Side-chain swaps in a minibinder for enhancer of rudimentary homolog

The target was enhancer of rudimentary homolog, from Bilateria.

Target sequence: LRNIASNSHTILLVQPTKRPEGRTYADYESVNECMEGVCKMYEEHLKRMNPNSPSITYDISQLFDFIDDLADLSCLVYRADTQTYQPYNKDWIKEKIYVLLRRQAQQAGK

Starting binder: DLEALFDAIRRDRIRFIVVMFPQGGSWTRFPIFIDADFSPAEVRAKIAAYRRRARSLDLTPEQRRHLDRILDDLEQ

The predicted pose of the binder on its target:
């Protein structure tokens, strides 16, 4: 169990709108890399909306609203102990993102 | 409890701001976290630490002014 988060193959499933033909996926070597990928998806959205800005700022609630506005977002995390993929929903993803970003902030503010 | 966490974020009891800057052809993320449970002294200490971290970044004057404004607002 302690190994599943550090190097667990993770598949992200994204449905941006109600249209099922817009479904996409991406895969990552770990849960943390997947959570980085979700953050970067939103951050790339912000860069496209603000192409000439010298800096861009968001509150974590804006990231969470972006996630909530997706028609679907989930991930499948490989579990080596059972050799199966476990599905996780938006709320789990938001929690893992919070943990990831909080850790980065605490390292920056030490 | 996830619902309590999300409520705290929505009510501004947790201040969690991400600032992003272009640097050297990529983007740098500068996340800032201030918990509502921090005392005024803890807030000041945390903000001072973020200012020290920011000094190690090669920011333009405009980017530095923007970051300083965010940190000033959070310290108030």
């Amino acid at each position: 169990l302690r190994n599943i988060a550090s190097n667990s193959h993770t598949i992200l499933l994204v449905q941006p709108t109600k249209r099922p033909e817009g479904r996409t996926y991406a895969d990552y070597e770990s849960v943390n890399e997947c959570m980085e990928g979700v953050c970067k998806m939103y951050e790339e959205h912000l860069k496209r909306m603000n192409p000439n800005s010298p800096s861009i700022t968001y509150d974590i609630s804006q990231l969470f609203d972006f996630i909530d506005d997706l028609a679907d977002l989930s991930c499948l995390v490989y579990r080596a102990d059972t050799q199966t993929y476990q599905p996780y929903n938006k709320d789990w993803i938001k929690e893992k993102i919070y943990v990831l970003l909080r850790r980065q902030a605490q390292q920056a503010g030490k | 409890d996830l619902e309590a966490l999300f409520d705290a974020i929505r009510r501004d009891r947790i201040r969690f701001i991400v600032v992003m800057f272009p640097q050297g052809g990529s983007w740098t993320r500068f996340p800032i976290f201030i918990d509502a449970d921090f005392s005024p002294a803890e807030v000041r200490a945390k903000i001072a630490a973020y200012r020290r971290r920011a000094r190690s970044l090669d920011l333009t004057p405009e980017q530095r002014r923007h970051l300083d404004r965010i940190l000033d607002d959070l310290e108030q």

All structures and binding changes were computed predictions, not laboratory measurements.

Trial 1, F16Y+V18I+Q63R. Predicted outcome: a large loss of affinity against the starting binder, which remained the template, the best design so far. Binder positions 16 and 18, in the first strand, kept their backbone hydrogen bonds to target I60 and Y58, and R63 still held target P54. The new Y16 hydroxyl reached the backbone of target R102, while binder R29 left target L101. These small changes did not explain the drop.

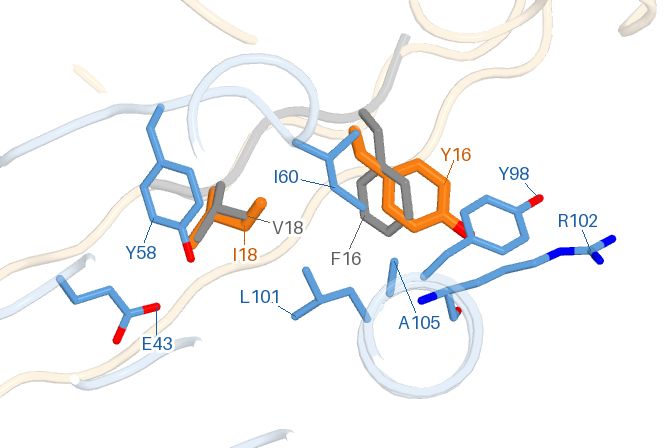
F16Y+V18I near target Y58, I60, Y98 and R102, with old side chains gray, new ones orange and target residues blue. The close-ups each come from a single predicted structure, whose polar contacts are dashed; only those that persist from model to model count as bonds in the text.

When trial 2 put M20H+W27F+I34A into the binder, predicted affinity fell sharply. In the template, M20 lay against target E43, L46, I56 and Y58, and loop residue W27 against target K47 and I56; I34 had no stable partner. The variant could not be placed reliably, leaving its contacts unknown.

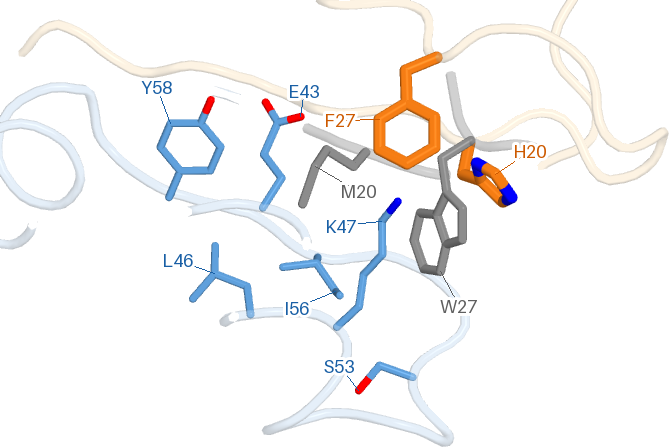
M20H+W27F laid onto the earlier pose, near target E43, K47 and I56.

Trial 3, M20F+R29Y+E62I against the target: predicted strongly unfavorable. F20 traded target L46 for K47, and I62 stayed on target P54. Binder loop residue R29 had formed salt bridges with target E36 and E43; neutral Y29 could only touch and hydrogen-bond E43. Lost charge pairing or the rigid ring at 20 may have been responsible.

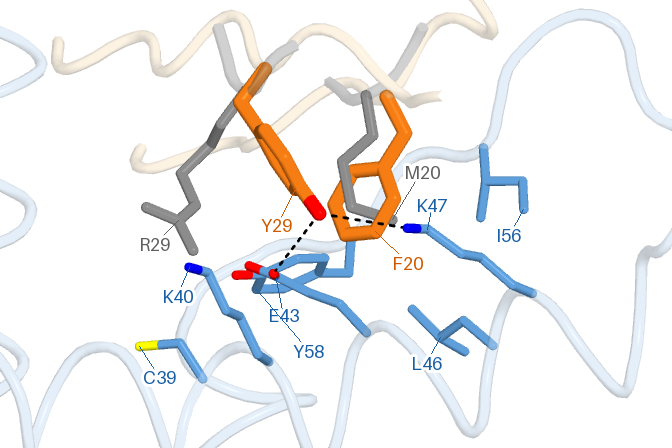
M20F+R29Y near target E43, L46, K47 and I56.

Trial 4, R10K+A49Q. Predicted outcome: little change in affinity, so the template stayed. Position 10 had no lasting contact either way. In the second helix, Q49 gave up alanine's contact with target G109, and binder Y50 lost G109 and its hydrogen bond to the target A105 backbone. This edge appeared forgiving.

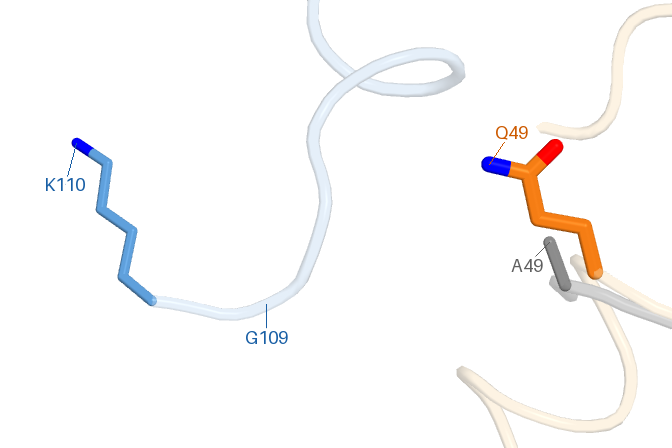
A49Q near target G109 and K110.

With F6L+V19R+Q63S in the binder for trial 5, predicted affinity dropped steeply. F6, in the first helix, had spanned target F64 and K94; the smaller leucine reached only F64. R19 gained hydrogen bonds to target S55 and T57, but S63, in the third helix, lost glutamine's bond to the target P54 backbone. The new polar contacts apparently did not compensate.

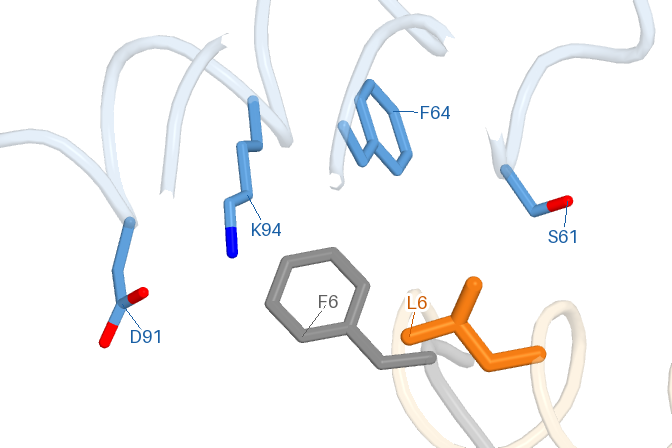
F6L near target F64 and K94.

Trial 6, L5P+M20A+A49N against the target: predicted roughly neutral, and not kept. P5 lost target Y98, and A20 lost target L46, I56 and Y58 as packing partners while keeping its backbone bond to I56. Meanwhile, binder W27 gained target K40, E43 and E44, and N49 hydrogen-bonded the target G109 backbone. Either these gains offset the losses, or position 20 needed little bulk.

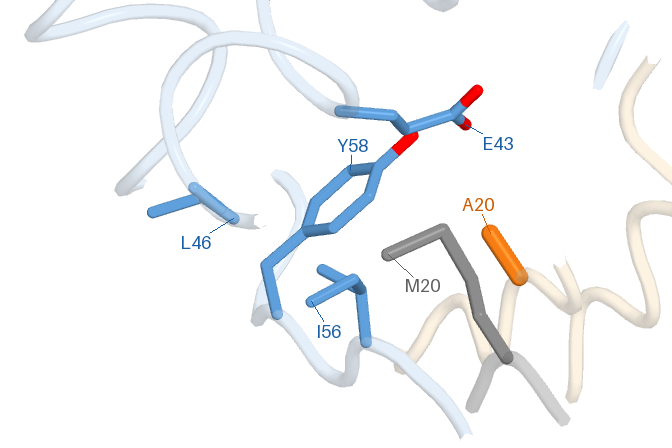
M20A near target E43, L46, I56 and Y58.

Trial 7, I32N+K46R. Predicted outcome: a large loss of affinity. Binder I32 had only grazed target A105, and binder K46 had rested on target G109. No trustworthy pose emerged. A polar residue at 32 might have unsettled the binder's second strand, but the contacts could not show this.

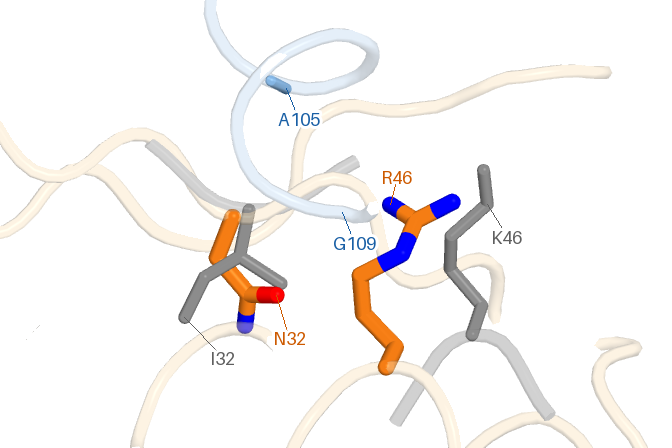
I32N+K46R near target A105 and G109.

When trial 8 introduced I9L+V18A, predicted affinity held about level, and the template stayed. L9 kept target I60 and F64 but lost S61, and binder F16 slipped off target Y98 and R102. A18 still touched and hydrogen-bonded target Y58, suggesting that backbone pairing mattered more there than valine's bulk.

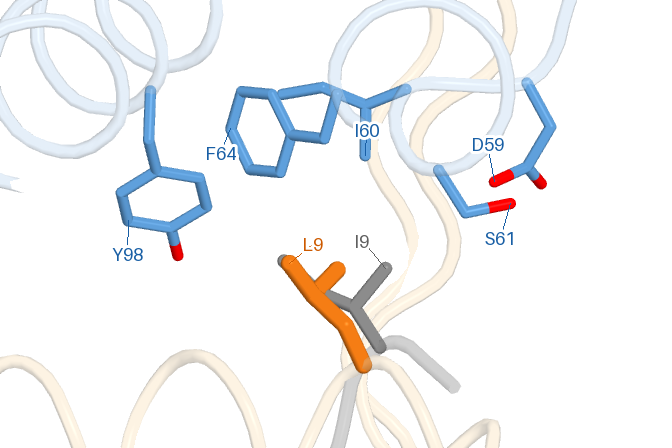
I9L near target I60, S61 and F64.

Trial 9, V18K+I32Y against the target: predicted unfavorable. Y32 barely reached target A105, like isoleucine before it. K18 formed a salt bridge with target E43, and binder R15 formed one with target D59, but binder R29 lost target E36, L101 and Q104. The added lysine may have competed with R29 for the same acidic patch.

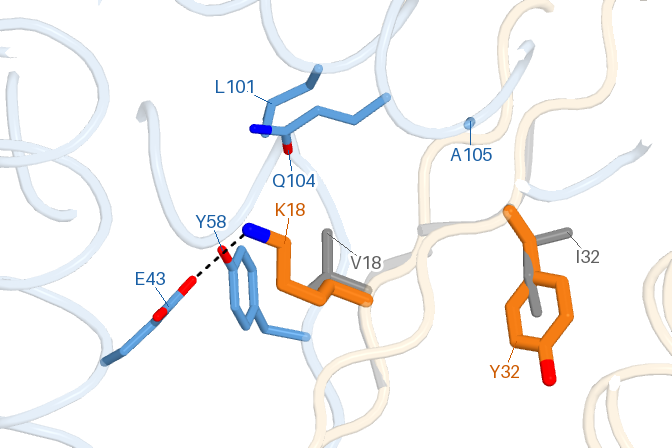
V18K+I32Y near target E43, Y58 and A105.

Trial 10, R29V+F33L+Y50F. Predicted outcome: loss of affinity. Short, uncharged V29 lost the salt bridges and only brushed target E43. L33 kept target R102 but not Y98, and F50 lacked the hydroxyl that had bonded to the target A105 backbone. Any of these could have contributed.

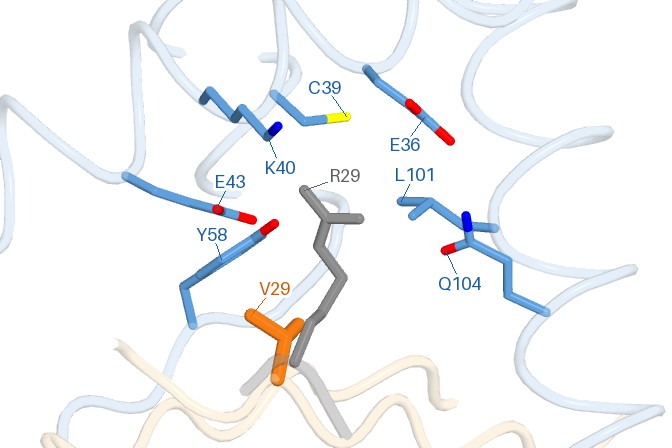
R29V near target E36, E43, L101 and Q104.

After M20Y+W27F+R29I went into the binder in trial 11, predicted affinity fell sharply. Y20 hydrogen-bonded target E44 but left target L46 and Y58, F27 moved from target K47 and I56 to K40, and I29 made only glancing contacts. As in trial 3, a ring at 20 came with loss of the charge at 29, so their effects could not be separated.

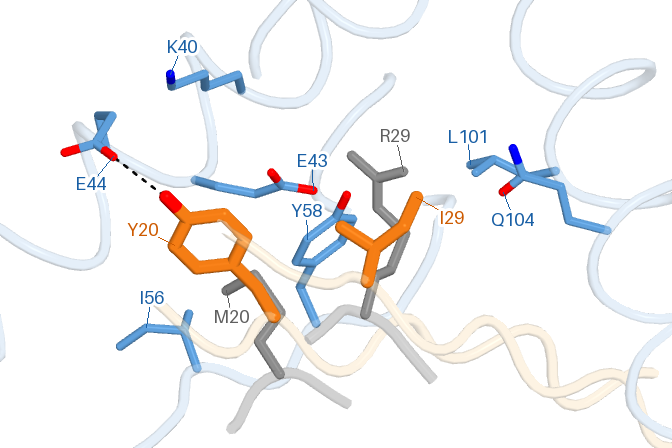
M20Y+R29I near target E43, E44, I56 and Y58.

Trial 12, L5Y+F21Y+K46R against the target: predicted unfavorable. The new side chains kept the old partners, target Y98, S55 and G109 respectively, and neither tyrosine added a hydrogen bond to the target. Binder I9 lost target I60, while binder A49 gained target K110. The contacts offered no clear cause.

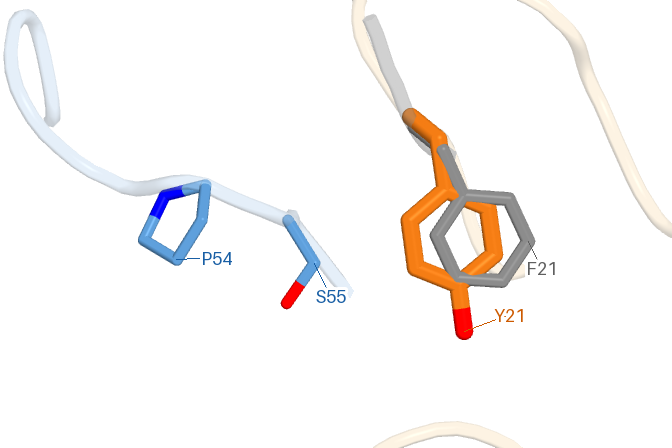
F21Y near target P54 and S55.

Trial 13, M20H+W27F+H66L. Predicted outcome: a large loss of affinity. H20 lost target L46 and Y58, F27 found no stable partner, and L66 could not replace histidine's hydrogen bond to target S55. Every ring tried at 20 had now accompanied a steep decline, hinting at a poor fit beside the target strand, although W27F was often present too.

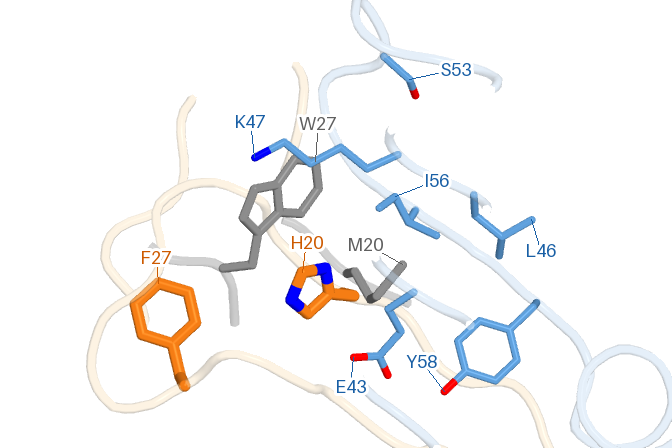
M20H+W27F near target E43, L46, K47, I56 and Y58.

When trial 14 placed L2N+R29K in the binder, predicted affinity was essentially unchanged, and neither swap was kept. N2 retained target E95 but not D91. K29 lost target E36, L101 and Q104 yet preserved the salt bridge to E43. Set beside the neutral replacements, this suggested that a positive charge near E43 was what position 29 chiefly supplied.

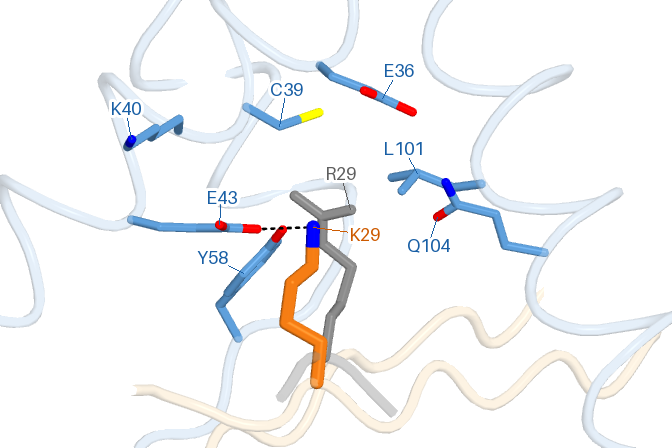
R29K near target E36, E43, L101 and Q104.

Trial 15, L2F+I14V+R53I against the target: predicted unfavorable. F2 lost leucine's contacts with target D91 and E95, V14 lost a faint touch on target Y98, and I53 stayed against target A108. A looser hold near the binder's N-terminus was one possible cause.

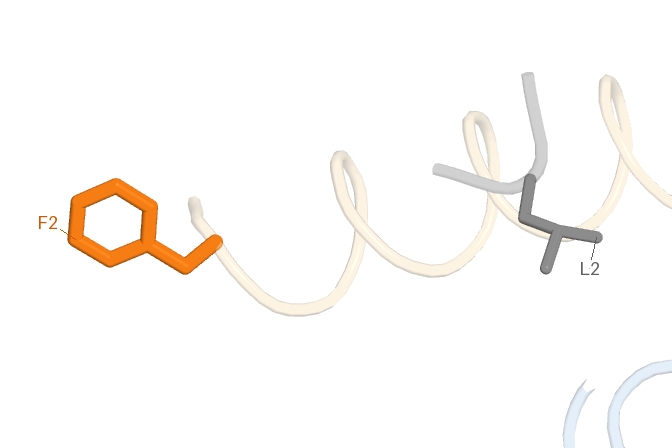
L2F with the old binder laid onto the new pose, and no target residue close enough to draw.

Trial 16, M20L+P31V+F33L. Predicted outcome: gain of affinity, making this the new template. L20 kept target E43, I56 and Y58, losing only L46. In the second strand, V31 added target L101 to proline's partners, Q104 and A105; valine also suits a strand better than proline does. L33 left target Y98 and only skimmed R102. F33L had also appeared in the decline of trial 10, which pointed toward the other swaps without isolating either.

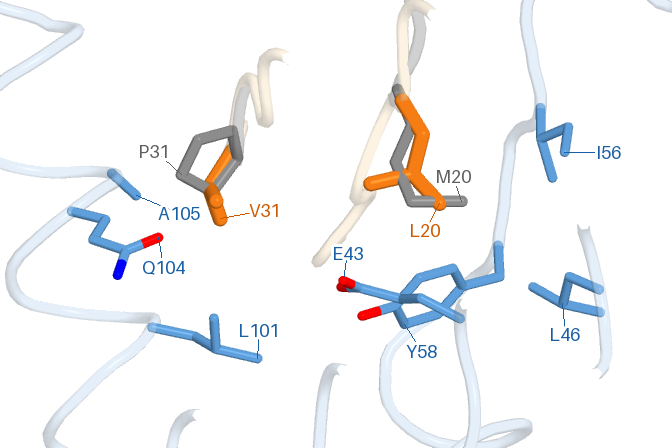
M20L+P31V near target I56, Y58, L101 and Q104.

With F16I+W27K added to that template in trial 17, predicted affinity rose again, and both swaps were carried forward. I16 kept target I60 and Y98 and the backbone bond to I60, releasing L101 and R102. K27 gave up tryptophan's contact with target K47. Binder R15 gained a salt bridge to target D59, while binder F6 and I9 gained target D91 and F64, respectively. Compact, strand-favoring isoleucine may have let its neighbors settle closer, though the lysine could also have helped.

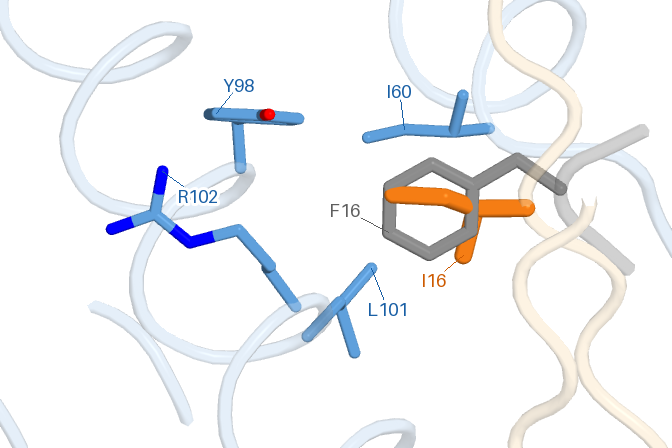
F16I near target I60, Y98, L101 and R102.

Trial 18, F30Y+A49P against the target: predicted unfavorable relative to the trial 17 template. Y30 sat more firmly on target A108 and P49 still met target G109, but binder R53 lost its hydrogen bond to the target Q107 backbone. Glutamine and asparagine had seemed tolerated at 49, so proline may have distorted the helix.

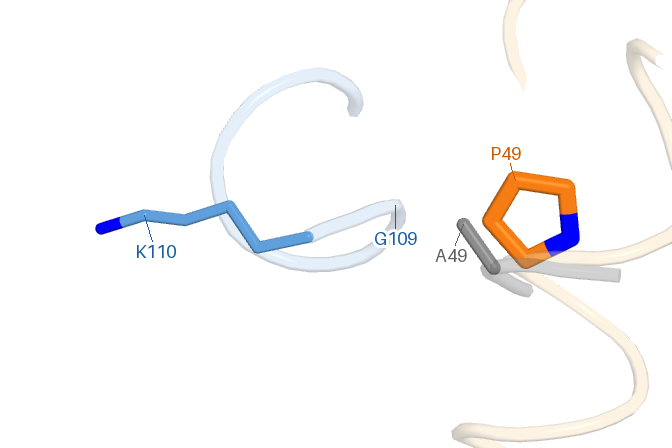
A49P near target G109 and K110.

Trial 19, I9L+V18A+R29H. Predicted outcome: loss of affinity, leaving the template unchanged. L9 lost target S61, A18 lost target L101, and binder L20 left target I56. Mostly uncharged H29 offered target E43 a hydrogen bond in place of the salt bridges to E36 and E43. I9L+V18A had been neutral in trial 8, which implicated R29H, although the template then was different.

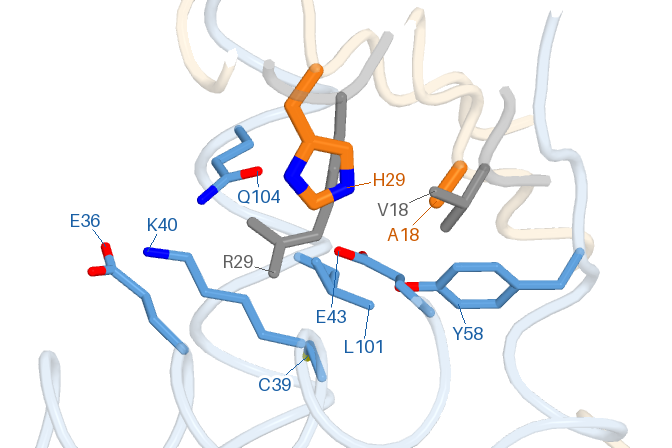
V18A+R29H near target E36, E43, Y58 and L101.

The best design was that of trial 17, carrying F16I+M20L+W27K+P31V+F33L. It had a confidently modelled interface and was predicted to bind far better than the start.

Final binder: DLEALFDAIRRDRIRIIVVLFPQGGSKTRFVILIDADFSPAEVRAKIAAYRRRARSLDLTPEQRRHLDRILDDLEQ

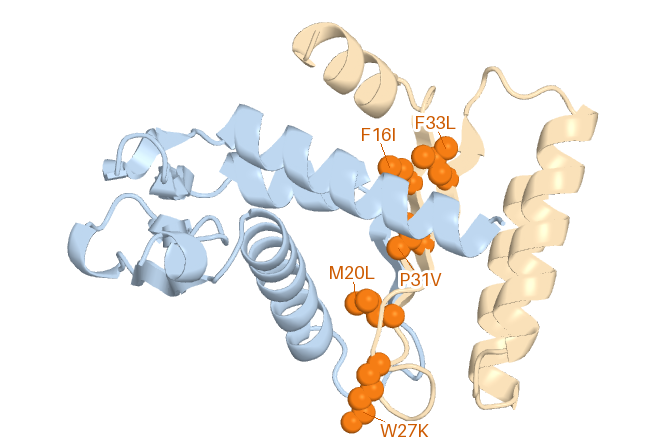
The final complex, with the target pale blue, the binder pale orange and the changed side chains as orange spheres.

Overall, the predictions favored a binder strand pairing with target I60, Y58 and I56 through the backbones of positions 16, 18 and 20, with modest aliphatic side chains there. They favored nonpolar cover from binder F6 and I9 over target F64, and from V31 over target L101 and A105. They also favored a positive residue at 29 facing target E43, and the best design paired binder R15 with target D59. At the edges, it kept hydrogen bonds from binder Y50, Q63 and H66 to target A105, P54 and S55, and needed no tryptophan at 27.

The predictions disfavored designs with a ring at 20, a neutral residue at 29, tyrosine at 16, lysine at 18 or proline at 49. Because swaps always came in groups, each of these preferences remained an inference.